# Antibody substitutions against a STAS domain protein

An arginine stands out on this STAS domain-containing protein from Burkholderiales, placing a positive charge beside the leucines of a mostly helical binding site. The structures and binding outcomes described here come from computation, and none has been measured.

Target sequence: MNATPKPARAPEVGDTLLRLPATVQLANASALWREWESKLRAEAAGVSAQAGREVRLNAAELTAFDSSALSLLLSCARLCRQHGLNLEVHSAPPALRDLARLYGLDVLLWPGAVPA

Starting antibody Fv: VH: EVQLVQSGAEVKKPGESLKISCKGSGYTFTDDFIGWVRQMPGKGLEWMGMIIPDFDLIYYSEKFKVQVTISADKSISTAYLQWSSLKASDTAMYYCARLDIATGIFGAYWGQGTLVTVSS VL: DIVMTQTPLSLSVTPGQPASISCRSSQSLLRSNGKNYLHWYLQKPGQSPQLLIYEASNRLSGVPDRFSGSGSGTDFTLKISRVEAEDVGVYYCMQNLQLPFTFGQGTKVEIK

This is the structural model for those sequences.
């Protein structure tokens, strides 16, 4: 046996505990929230316990969505806010950010972004 | 089921203040926007603005931005529309309606309306 | 602001006959997701508005199939295949593509 341990792959930017799937639409958004709620609550508690300020969510895989994706993100943001934390949504498609801007939610979900 | 119940009709004089309410039930009040719509006598519908109560995120149509205040008390699932100094031109029917963020649908549910009459 | 223009502003219809209402927006309401952010409401006399059609062509649950919506981009149509007495009221189109949300002027439908 002559195997050398392979070096660990460096985490990619935006690798987080929670990743949005490729599709978030009305049909699956509630089920996704039910799956994530306990994980997100645990993550937020852990971040708070270490004096952290943000919980990160990775949207790099997201390609098909409707307004329910915004509803899911708001549920995430509310939970983070209950722990005194901010939600950071990483790698979101431009079209999702445009959809959020339509309702003025971009200032909440992407704070500090310059309005278009 | 989902209901939006508004406060009763008001008769006021110019210069008086007023705060009317819209109480939501049958859904998680804080998850969605409550919007306000004005209808002047014999006229069409005008969107005034909206609030998402949990975040105190408030948007006004520019026409109404300095004329009214939109607010909410999430502890009692209630949104408010308020004037500091009423004018006769504020005489109208005022509706609240829900924007369901998950579906993007505004106005699947409306309050019954609050008639505000301002006369000298 | 997106200007919504309805025609006609008033419509008098013989019972059982069709009615058609046009709505034009000052800019496209079609987003890259394939949806038109255009909706139709009916306000019956003395009542709150009620949603009939969302996203240009989808009937809300409980809305009779005699109501249909069509169009895309800047031009939209609401059709009533056979007008009934209960269809009397003012019909509004509305856009929620961008803030502020805006309504058309309304189309009053009456029975002759």
């Amino acid at each position: 046996m002559n195997a050398t341990p392979k070096p660990a792959r460096a985490p990619e930017v935006g690798d987080t505990l929670l990743r949005l799937p490729a599709t978030v639409q009305l049909a699956n958004a509630s089920a996704l929230w039910r799956e994530w709620e306990s994980k997100l609550r645990a993550e937020a508690a852990g971040v708070s316990a270490q004096a952290g300020r943000e919980v990160r969510l990775n949207a790099a895989e997201l390609t098909a969505f409707d307004s329910s994706a915004l509803s899911l993100l708001l549920s995430c943001a509310r939970l983070c806010r209950q722990h005194g934390l901010n939600l950071e949504v990483h790698s979101a498609p431009p079209a999702l950010r445009d959809l959020a801007r339509l309702y003025g939610l971009d200032v909440l979900l992407w704070p500090g972004a310059v309005p278009a | 089921e989902v209901q939006l119940v508004q406060s009763g009709a008001e008769v006021k004089k110019p210069g008086e203040s007023l705060k009317i309410s819209c109480k939501g039930s049958g859904y998680t009040f804080t998850d969605d926007f409550i919007g306000w719509v004005r209808q002047m006598p014999g006229k069409g519908l005008e969107w005034m603005g909206m609030i998402i109560p949990d975040f105190d995120l408030i948007y006004y149509s520019e026409k109404f931005k300095v004329q009214v205040t939109i607010s909410a008390d999430k502890s009692i699932s209630t949104a408010y529309l308020q004037w500091s100094s009423l004018k006769a031109s504020d005489t109208a029917m005022y509706y609240c309606a829900r924007l369901d963020i998950a579906t993007g649908i505004f106005g699947a549910y409306w309050g019954q309306g609050t008639l505000v009459t301002v006369s000298s | 602001d997106i200007v919504m223009t309805q025609t006609p502003l008033s419509l008098s219809v013989t019972p059982g006959q069709p009615a058609s209402i046009s709505c034009r927006s000052s800019q496209s309401l079609l987003r890259s997701n394939g949806k038109n952010y255009l909706h139709w409401y009916l306000q019956k006399p003395g009542q709150s508005p009620q949603l009939l059609i969302y996203e240009a062509s989808n009937r809300l649950s409980g809305v009779p199939d005699r109501f249909s919506g069509s169009g895309s981009g800047t031009d939209f149509t609401l059709k009533i295949s056979r007008v009934e007495a209960e269809d009397v009221g003012v019909y509004y189109c509305m856009q929620n593509l961008q803030l502020p949300f805006t309504f058309g002027q309304g189309t009053k439908v009456e029975i002759k």

H: and L: mark the antibody's heavy and light chains, each numbered sequentially, and residues without a prefix belong to the target. At the start, that arginine, Arg78, forms salt bridges with H:Asp31 and H:Asp54, while the light chain lies against Leu102. Each step is compared with the parent sequence, meaning the best design so far.

## L:Leu97→Val

Q: What does L:Leu97→Val do in CDR-L3?

A: Predicted affinity holds about level, and the parent sequence stays. Leucine rests against the target's Leu102, whereas the shorter valine only grazes it, suggesting that this packing brings little net benefit.

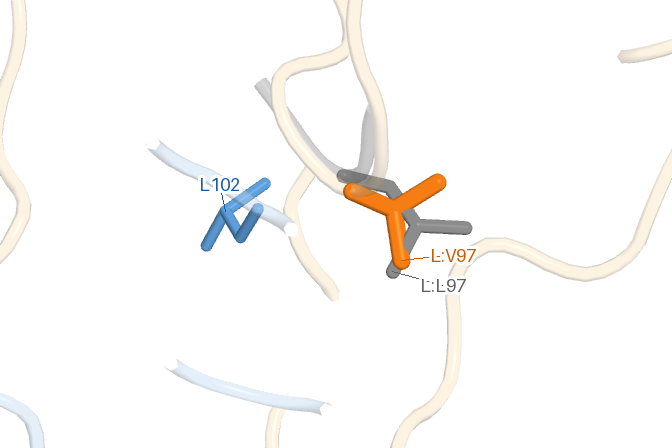
L:Leu97→Val beside Leu102, with the old side chain gray, the new one orange and the target blue. In every panel, a dashed line is a polar contact in that particular model; the description keeps to bonds found in a majority of the models.

## L:Leu97→Ala

Q: How does L:Leu97→Ala fare?

A: Predicted affinity rises sharply, and alanine enters the parent sequence. Leucine's packing on Leu102 dwindles to a marginal contact, and H:Met50 stops packing against Tyr103. These losses do not explain the gain, though a small side chain may let the loop settle more comfortably.

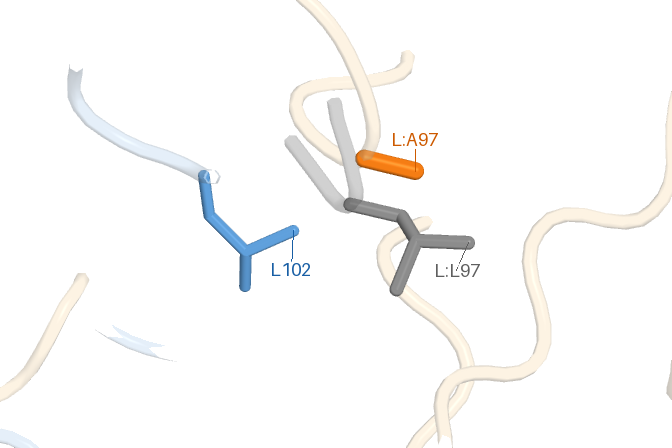
L:Leu97→Ala next to the target's Leu102.

## L:Ala97→Gly

Q: What follows when L:Ala97→Gly removes the remaining methyl group?

A: The predicted effect is neutral, so alanine stays. Both residues merely brush Leu102, and the methyl group appears dispensable.

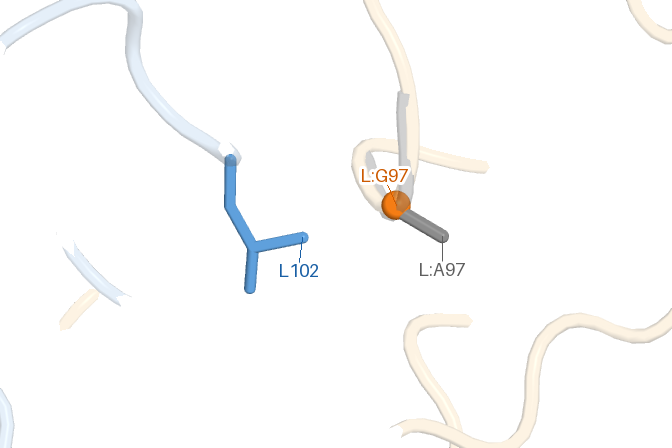
L:Ala97→Gly with Leu102 of the target.

## H:Leu57→Val

Q: How does the design respond to H:Leu57→Val in CDR-H2?

A: The modelled interface deteriorates, and leucine is retained. It packs against Val107 and Leu108, while valine only skims Gly104 and Leu108. Although also hydrophobic, valine probably lacks the reach to cover this patch.

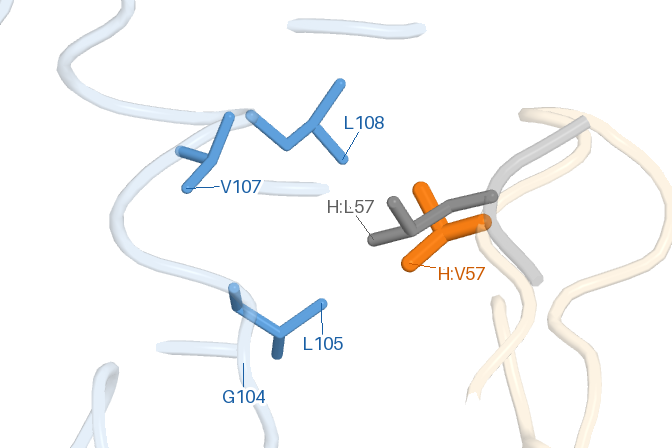
H:Leu57→Val among Gly104, Leu105, Val107 and Leu108.

## L:Leu99→Tyr

Q: What comes of L:Leu99→Tyr in CDR-L3?

A: The variant is a poorer predicted binder and is set aside. Leucine lightly touches Leu102, Tyr103 and Gly104, but tyrosine keeps no consistent contact with the target. Its larger, rigid ring may not fit the same space.

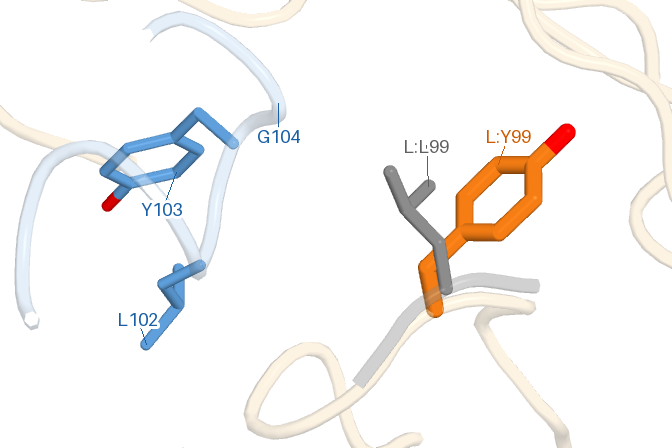
L:Leu99→Tyr shown with Leu102, Tyr103 and Gly104.

## H:Phe55→Val

Q: What is the effect of H:Phe55→Val in CDR-H2?

A: Predicted affinity falls steeply, so phenylalanine stays. Its ring lies against Leu74, Ala77, Arg78, Arg81 and Leu108, whereas valine just reaches Arg78. H:Leu57 also loses its packing on Leu108, and H:Ile101 on Leu74, although H:Phe33 gains packing on Tyr103. A broad ring seems suited to covering both the leucines and the arginines' hydrocarbon stems.

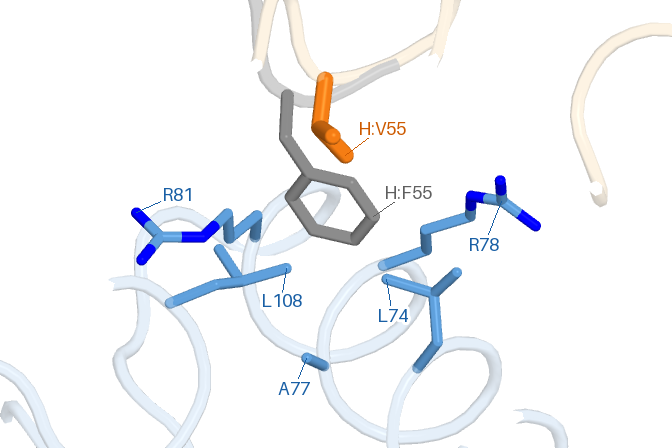
H:Phe55→Val amid Leu74, Ala77, Arg78, Arg81 and Leu108.

## L:Ala97→Lys

Q: What happens when L:Ala97→Lys adds a long, charged side chain?

A: The substitution is predicted to impair binding and is dropped. Lysine, like alanine, hardly meets Leu102, but heavy-chain packing shifts. H:Phe33 and H:Met50 gain Tyr103, H:Leu57 trades Val107 and Leu108 for Leu105, and H:Ile101 loses Leu105. Accommodating lysine may therefore disturb the fit some distance away.

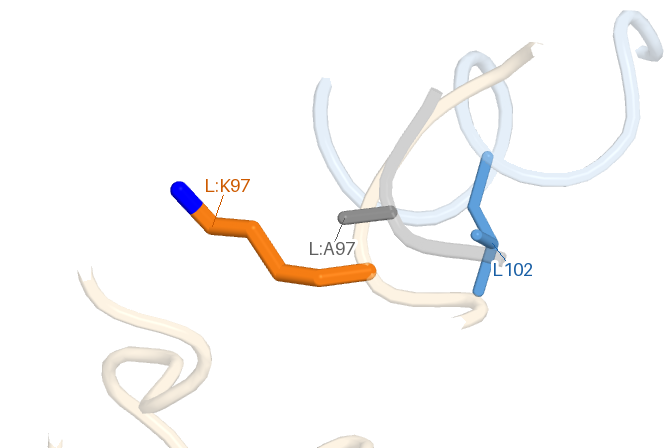
L:Ala97→Lys near the target's Leu102.

## H:Ala102→Leu

Q: How does H:Ala102→Leu in CDR-H3 compare with the parent sequence?

A: The predicted effect is negative, and alanine remains. Leucine preserves alanine's packing and backbone-to-backbone hydrogen bond with Ser68, adding packing on Leu26 and Ser71 and a backbone hydrogen bond to Ser67. Elsewhere, H:Met50 gains packing on Tyr103, but the H:Thr30 backbone loses its hydrogen bond to Arg78. Extra bulk may nudge the heavy chain out of position.

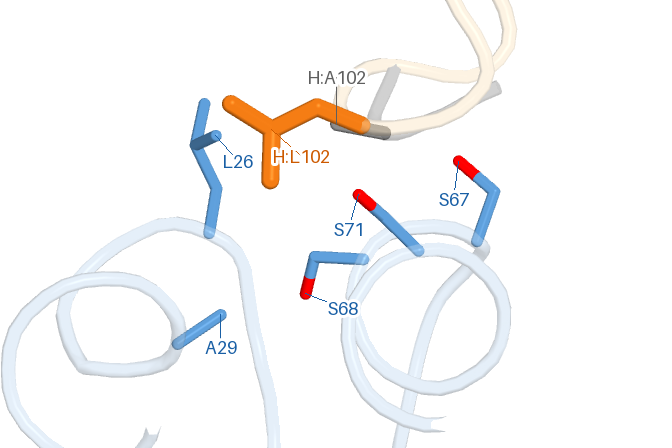
H:Ala102→Leu with Leu26, Ala29, Ser67, Ser68 and Ser71.

## H:Gly104→Leu

Q: What does H:Gly104→Leu do further along CDR-H3?

A: Predicted affinity falls, so glycine is kept. Glycine scarcely contacts Ser67 and Tyr103, while leucine packs against both and against Leu99. New hydrogen bonds link H:Ala102 to Ser67 and L:Asn96 to Tyr103, yet L:Tyr37 loses its packing on Leu102. That loss, or the loss of glycine's backbone freedom, may outweigh the additions.

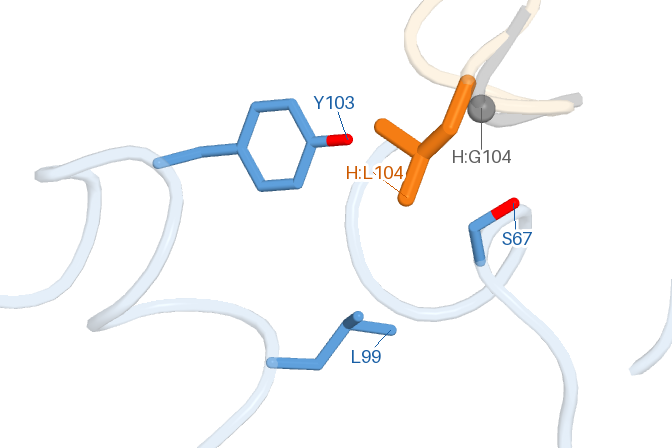
H:Gly104→Leu beside Ser67, Leu99 and Tyr103.

## H:Ile52→Leu

Q: What results from H:Ile52→Leu, an exchange of isomers in CDR-H2?

A: The modelled interface improves, and the substitution is carried forward. Isoleucine grazes only Leu74, while leucine also brushes Leu105 and Leu108. These contacts are light, but branching further from the backbone plausibly suits the shape of this hydrophobic patch.

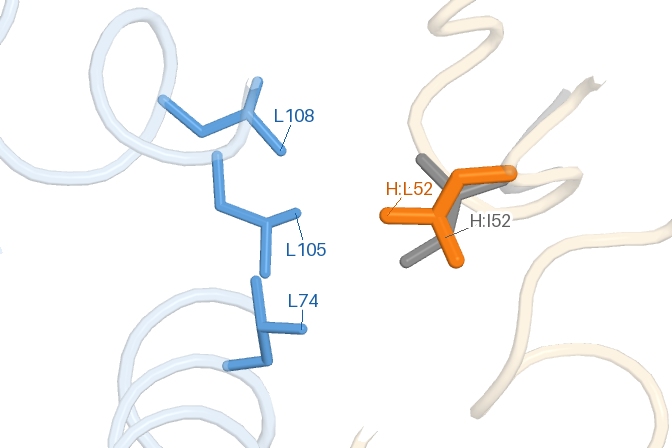
H:Ile52→Leu near Leu74, Leu105 and Leu108.

## L:Phe101→Tyr

Q: What happens when L:Phe101→Tyr adds a hydroxyl group in CDR-L3?

A: The variant is a better predicted binder and becomes the parent sequence. Phenylalanine makes only glancing contact with Leu102 and Tyr103, whereas tyrosine hydrogen-bonds to the backbone of Leu102. H:Leu52 now also packs against Leu74. The hydroxyl likely supplies a polar anchor while the ring is preserved.

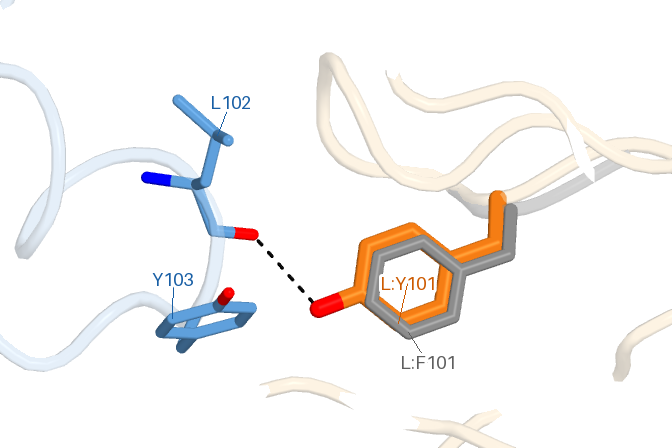
L:Phe101→Tyr alongside Leu102 and Tyr103.

## L:Asn96→Val

Q: How does L:Asn96→Val in CDR-L3 turn out?

A: Predicted binding is essentially unchanged, and asparagine stays. It sits at the fringe of Leu102 and Tyr103, while valine skims Leu102 alone. The amide apparently contributes little here.

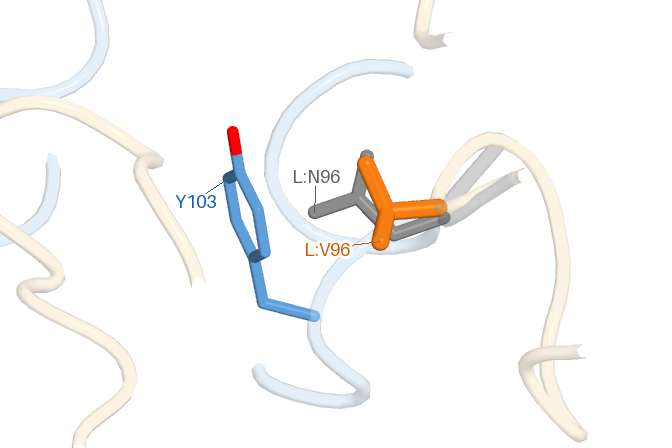
L:Asn96→Val shown with the target's Tyr103.

## H:Phe55→Gln

Q: What follows from placing a polar side chain in CDR-H2 with H:Phe55→Gln?

A: The predicted effect is strongly negative, and the parent sequence stands. The variant cannot be placed reliably on the target, so its contacts are unknown. As with valine, the likely cost is losing the ring that spans Leu74, Ala77, Arg78, Arg81 and Leu108.

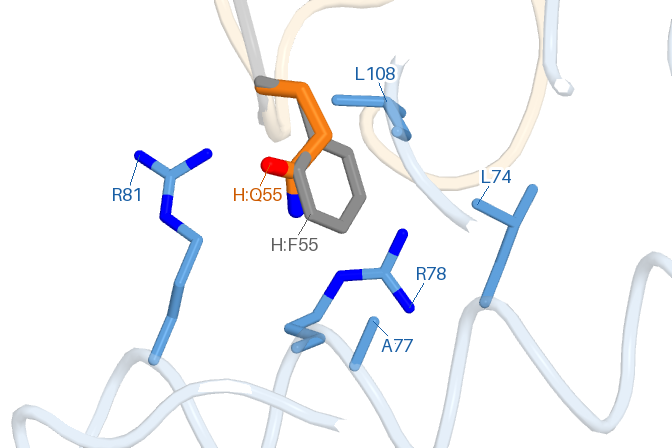
H:Phe55→Gln laid onto the parent's pose, with Leu74, Ala77, Arg78, Arg81 and Leu108.

## L:Asn33→Asp

Q: What does the negative charge of L:Asn33→Asp do in CDR-L1?

A: Predicted affinity stays about the same, and the substitution is not adopted. Either residue makes only faint contact with the target's Leu99, and aspartate gains no salt bridge to the target.

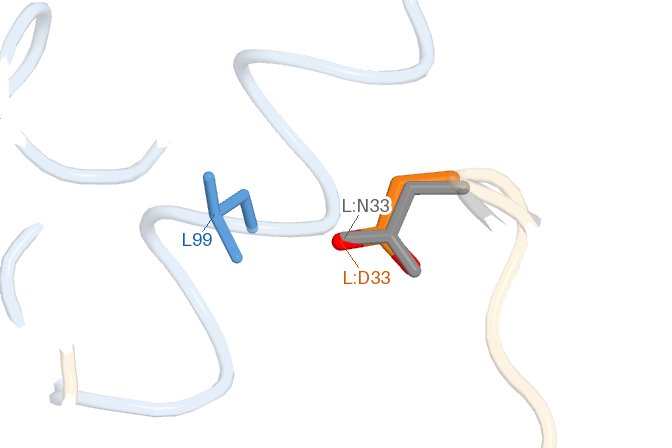
L:Asn33→Asp near the target's Leu99.

## L:Tyr37→Leu

Q: How does L:Tyr37→Leu in CDR-L1 fare?

A: The modelled interface deteriorates markedly, so tyrosine remains. Both side chains pack against Leu102, leaving the drop unexplained by contacts alone. Tyrosine's flat ring or its hydroxyl may support the local shape in a way leucine cannot.

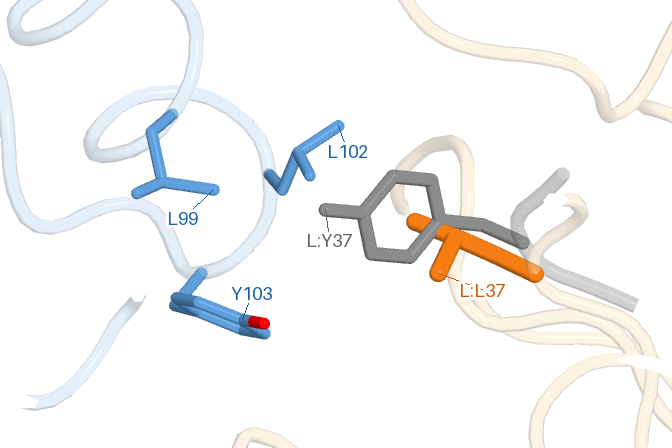
L:Tyr37→Leu with Leu99, Leu102 and Tyr103.

## L:Asn96→Leu

Q: What is the effect of L:Asn96→Leu?

A: There is no clear change in predicted binding, and the parent sequence is kept. Leucine retains asparagine's slight contact with Leu102 but not with Tyr103. Together with valine, it suggests a tolerant position.

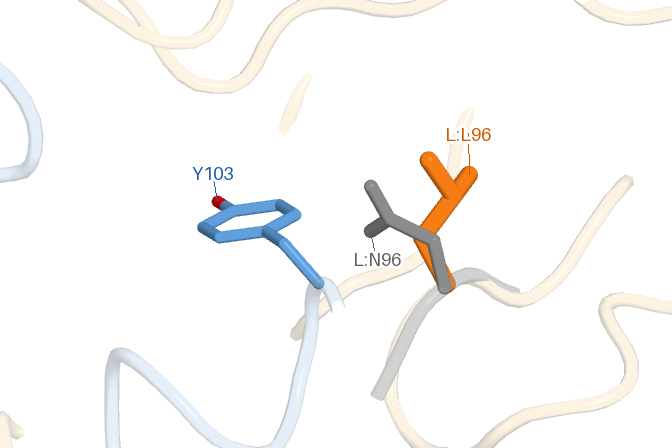
L:Asn96→Leu and the target's Tyr103.

## L:Ala97→Leu

Q: What does L:Ala97→Leu do with H:Leu52 and L:Tyr101 in place?

A: It is predicted to impair binding, and alanine stays. Leucine turns a marginal contact with Leu102 into packing, and L:Arg31 gains packing on the target's Leu99. Added contacts do not account for the decline, but it fits the apparent preference for small residues here.

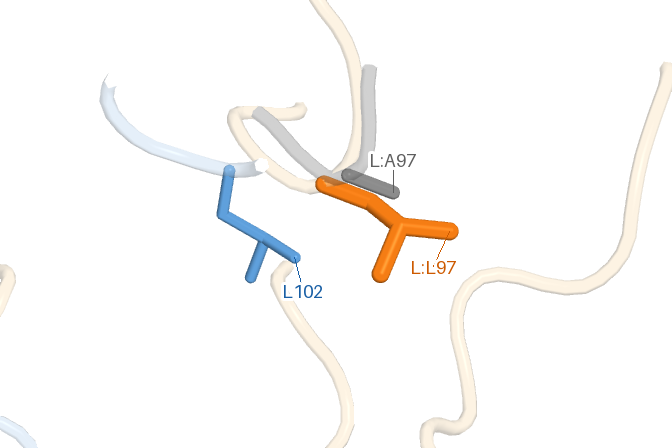
L:Ala97→Leu beside the target's Leu102.

## L:Leu97→Ala + H:Ile52→Leu + L:Phe101→Tyr

The best design overall carries these three substitutions. It is a far better predicted binder than the start, and its interface is modelled with confidence.

Final sequence: VH: EVQLVQSGAEVKKPGESLKISCKGSGYTFTDDFIGWVRQMPGKGLEWMGMILPDFDLIYYSEKFKVQVTISADKSISTAYLQWSSLKASDTAMYYCARLDIATGIFGAYWGQGTLVTVSS VL: DIVMTQTPLSLSVTPGQPASISCRSSQSLLRSNGKNYLHWYLQKPGQSPQLLIYEASNRLSGVPDRFSGSGSGTDFTLKISRVEAEDVGVYYCMQNAQLPYTFGQGTKVEIK

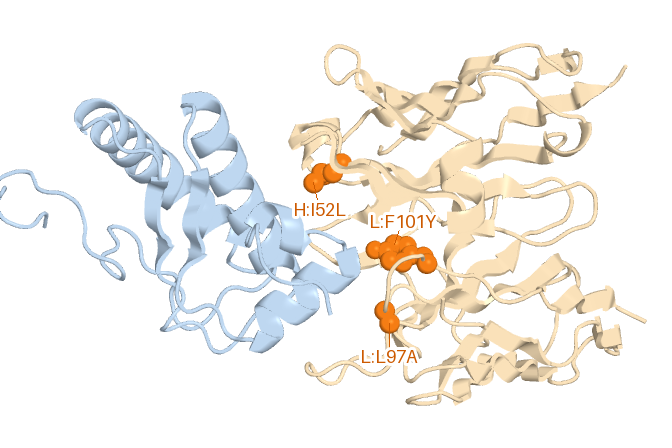
The final complex, with the target pale blue, the binder pale orange and side chains that differ from the start as orange spheres.

## What this target wants from a binder

The predictions favor hydrophobic cover around Leu74, Leu105 and Leu108: an aromatic ring at H:55, leucine over isoleucine at H:52, and leucine over valine at H:57. Around Leu102, they favor tyrosine at L:37 against the side chain and tyrosine at L:101 bonded to the backbone, with alanine or glycine at L:97.

Other positions support the modelled interface, though none was varied. H:Asp31 and H:Asp54 pair with Arg78, H:Phe33 and H:Ile101 pack on Leu105, H:Leu99 meets Tyr103, and H:Tyr59 hydrogen-bonds to the Gly104 backbone.

L:33 and L:96 tolerate the substitutions tried. The predictions argue most strongly against removing the rings at H:55 and L:37, and also against added bulk at L:97, L:99, H:102 and H:104, even where a larger side chain makes new contacts.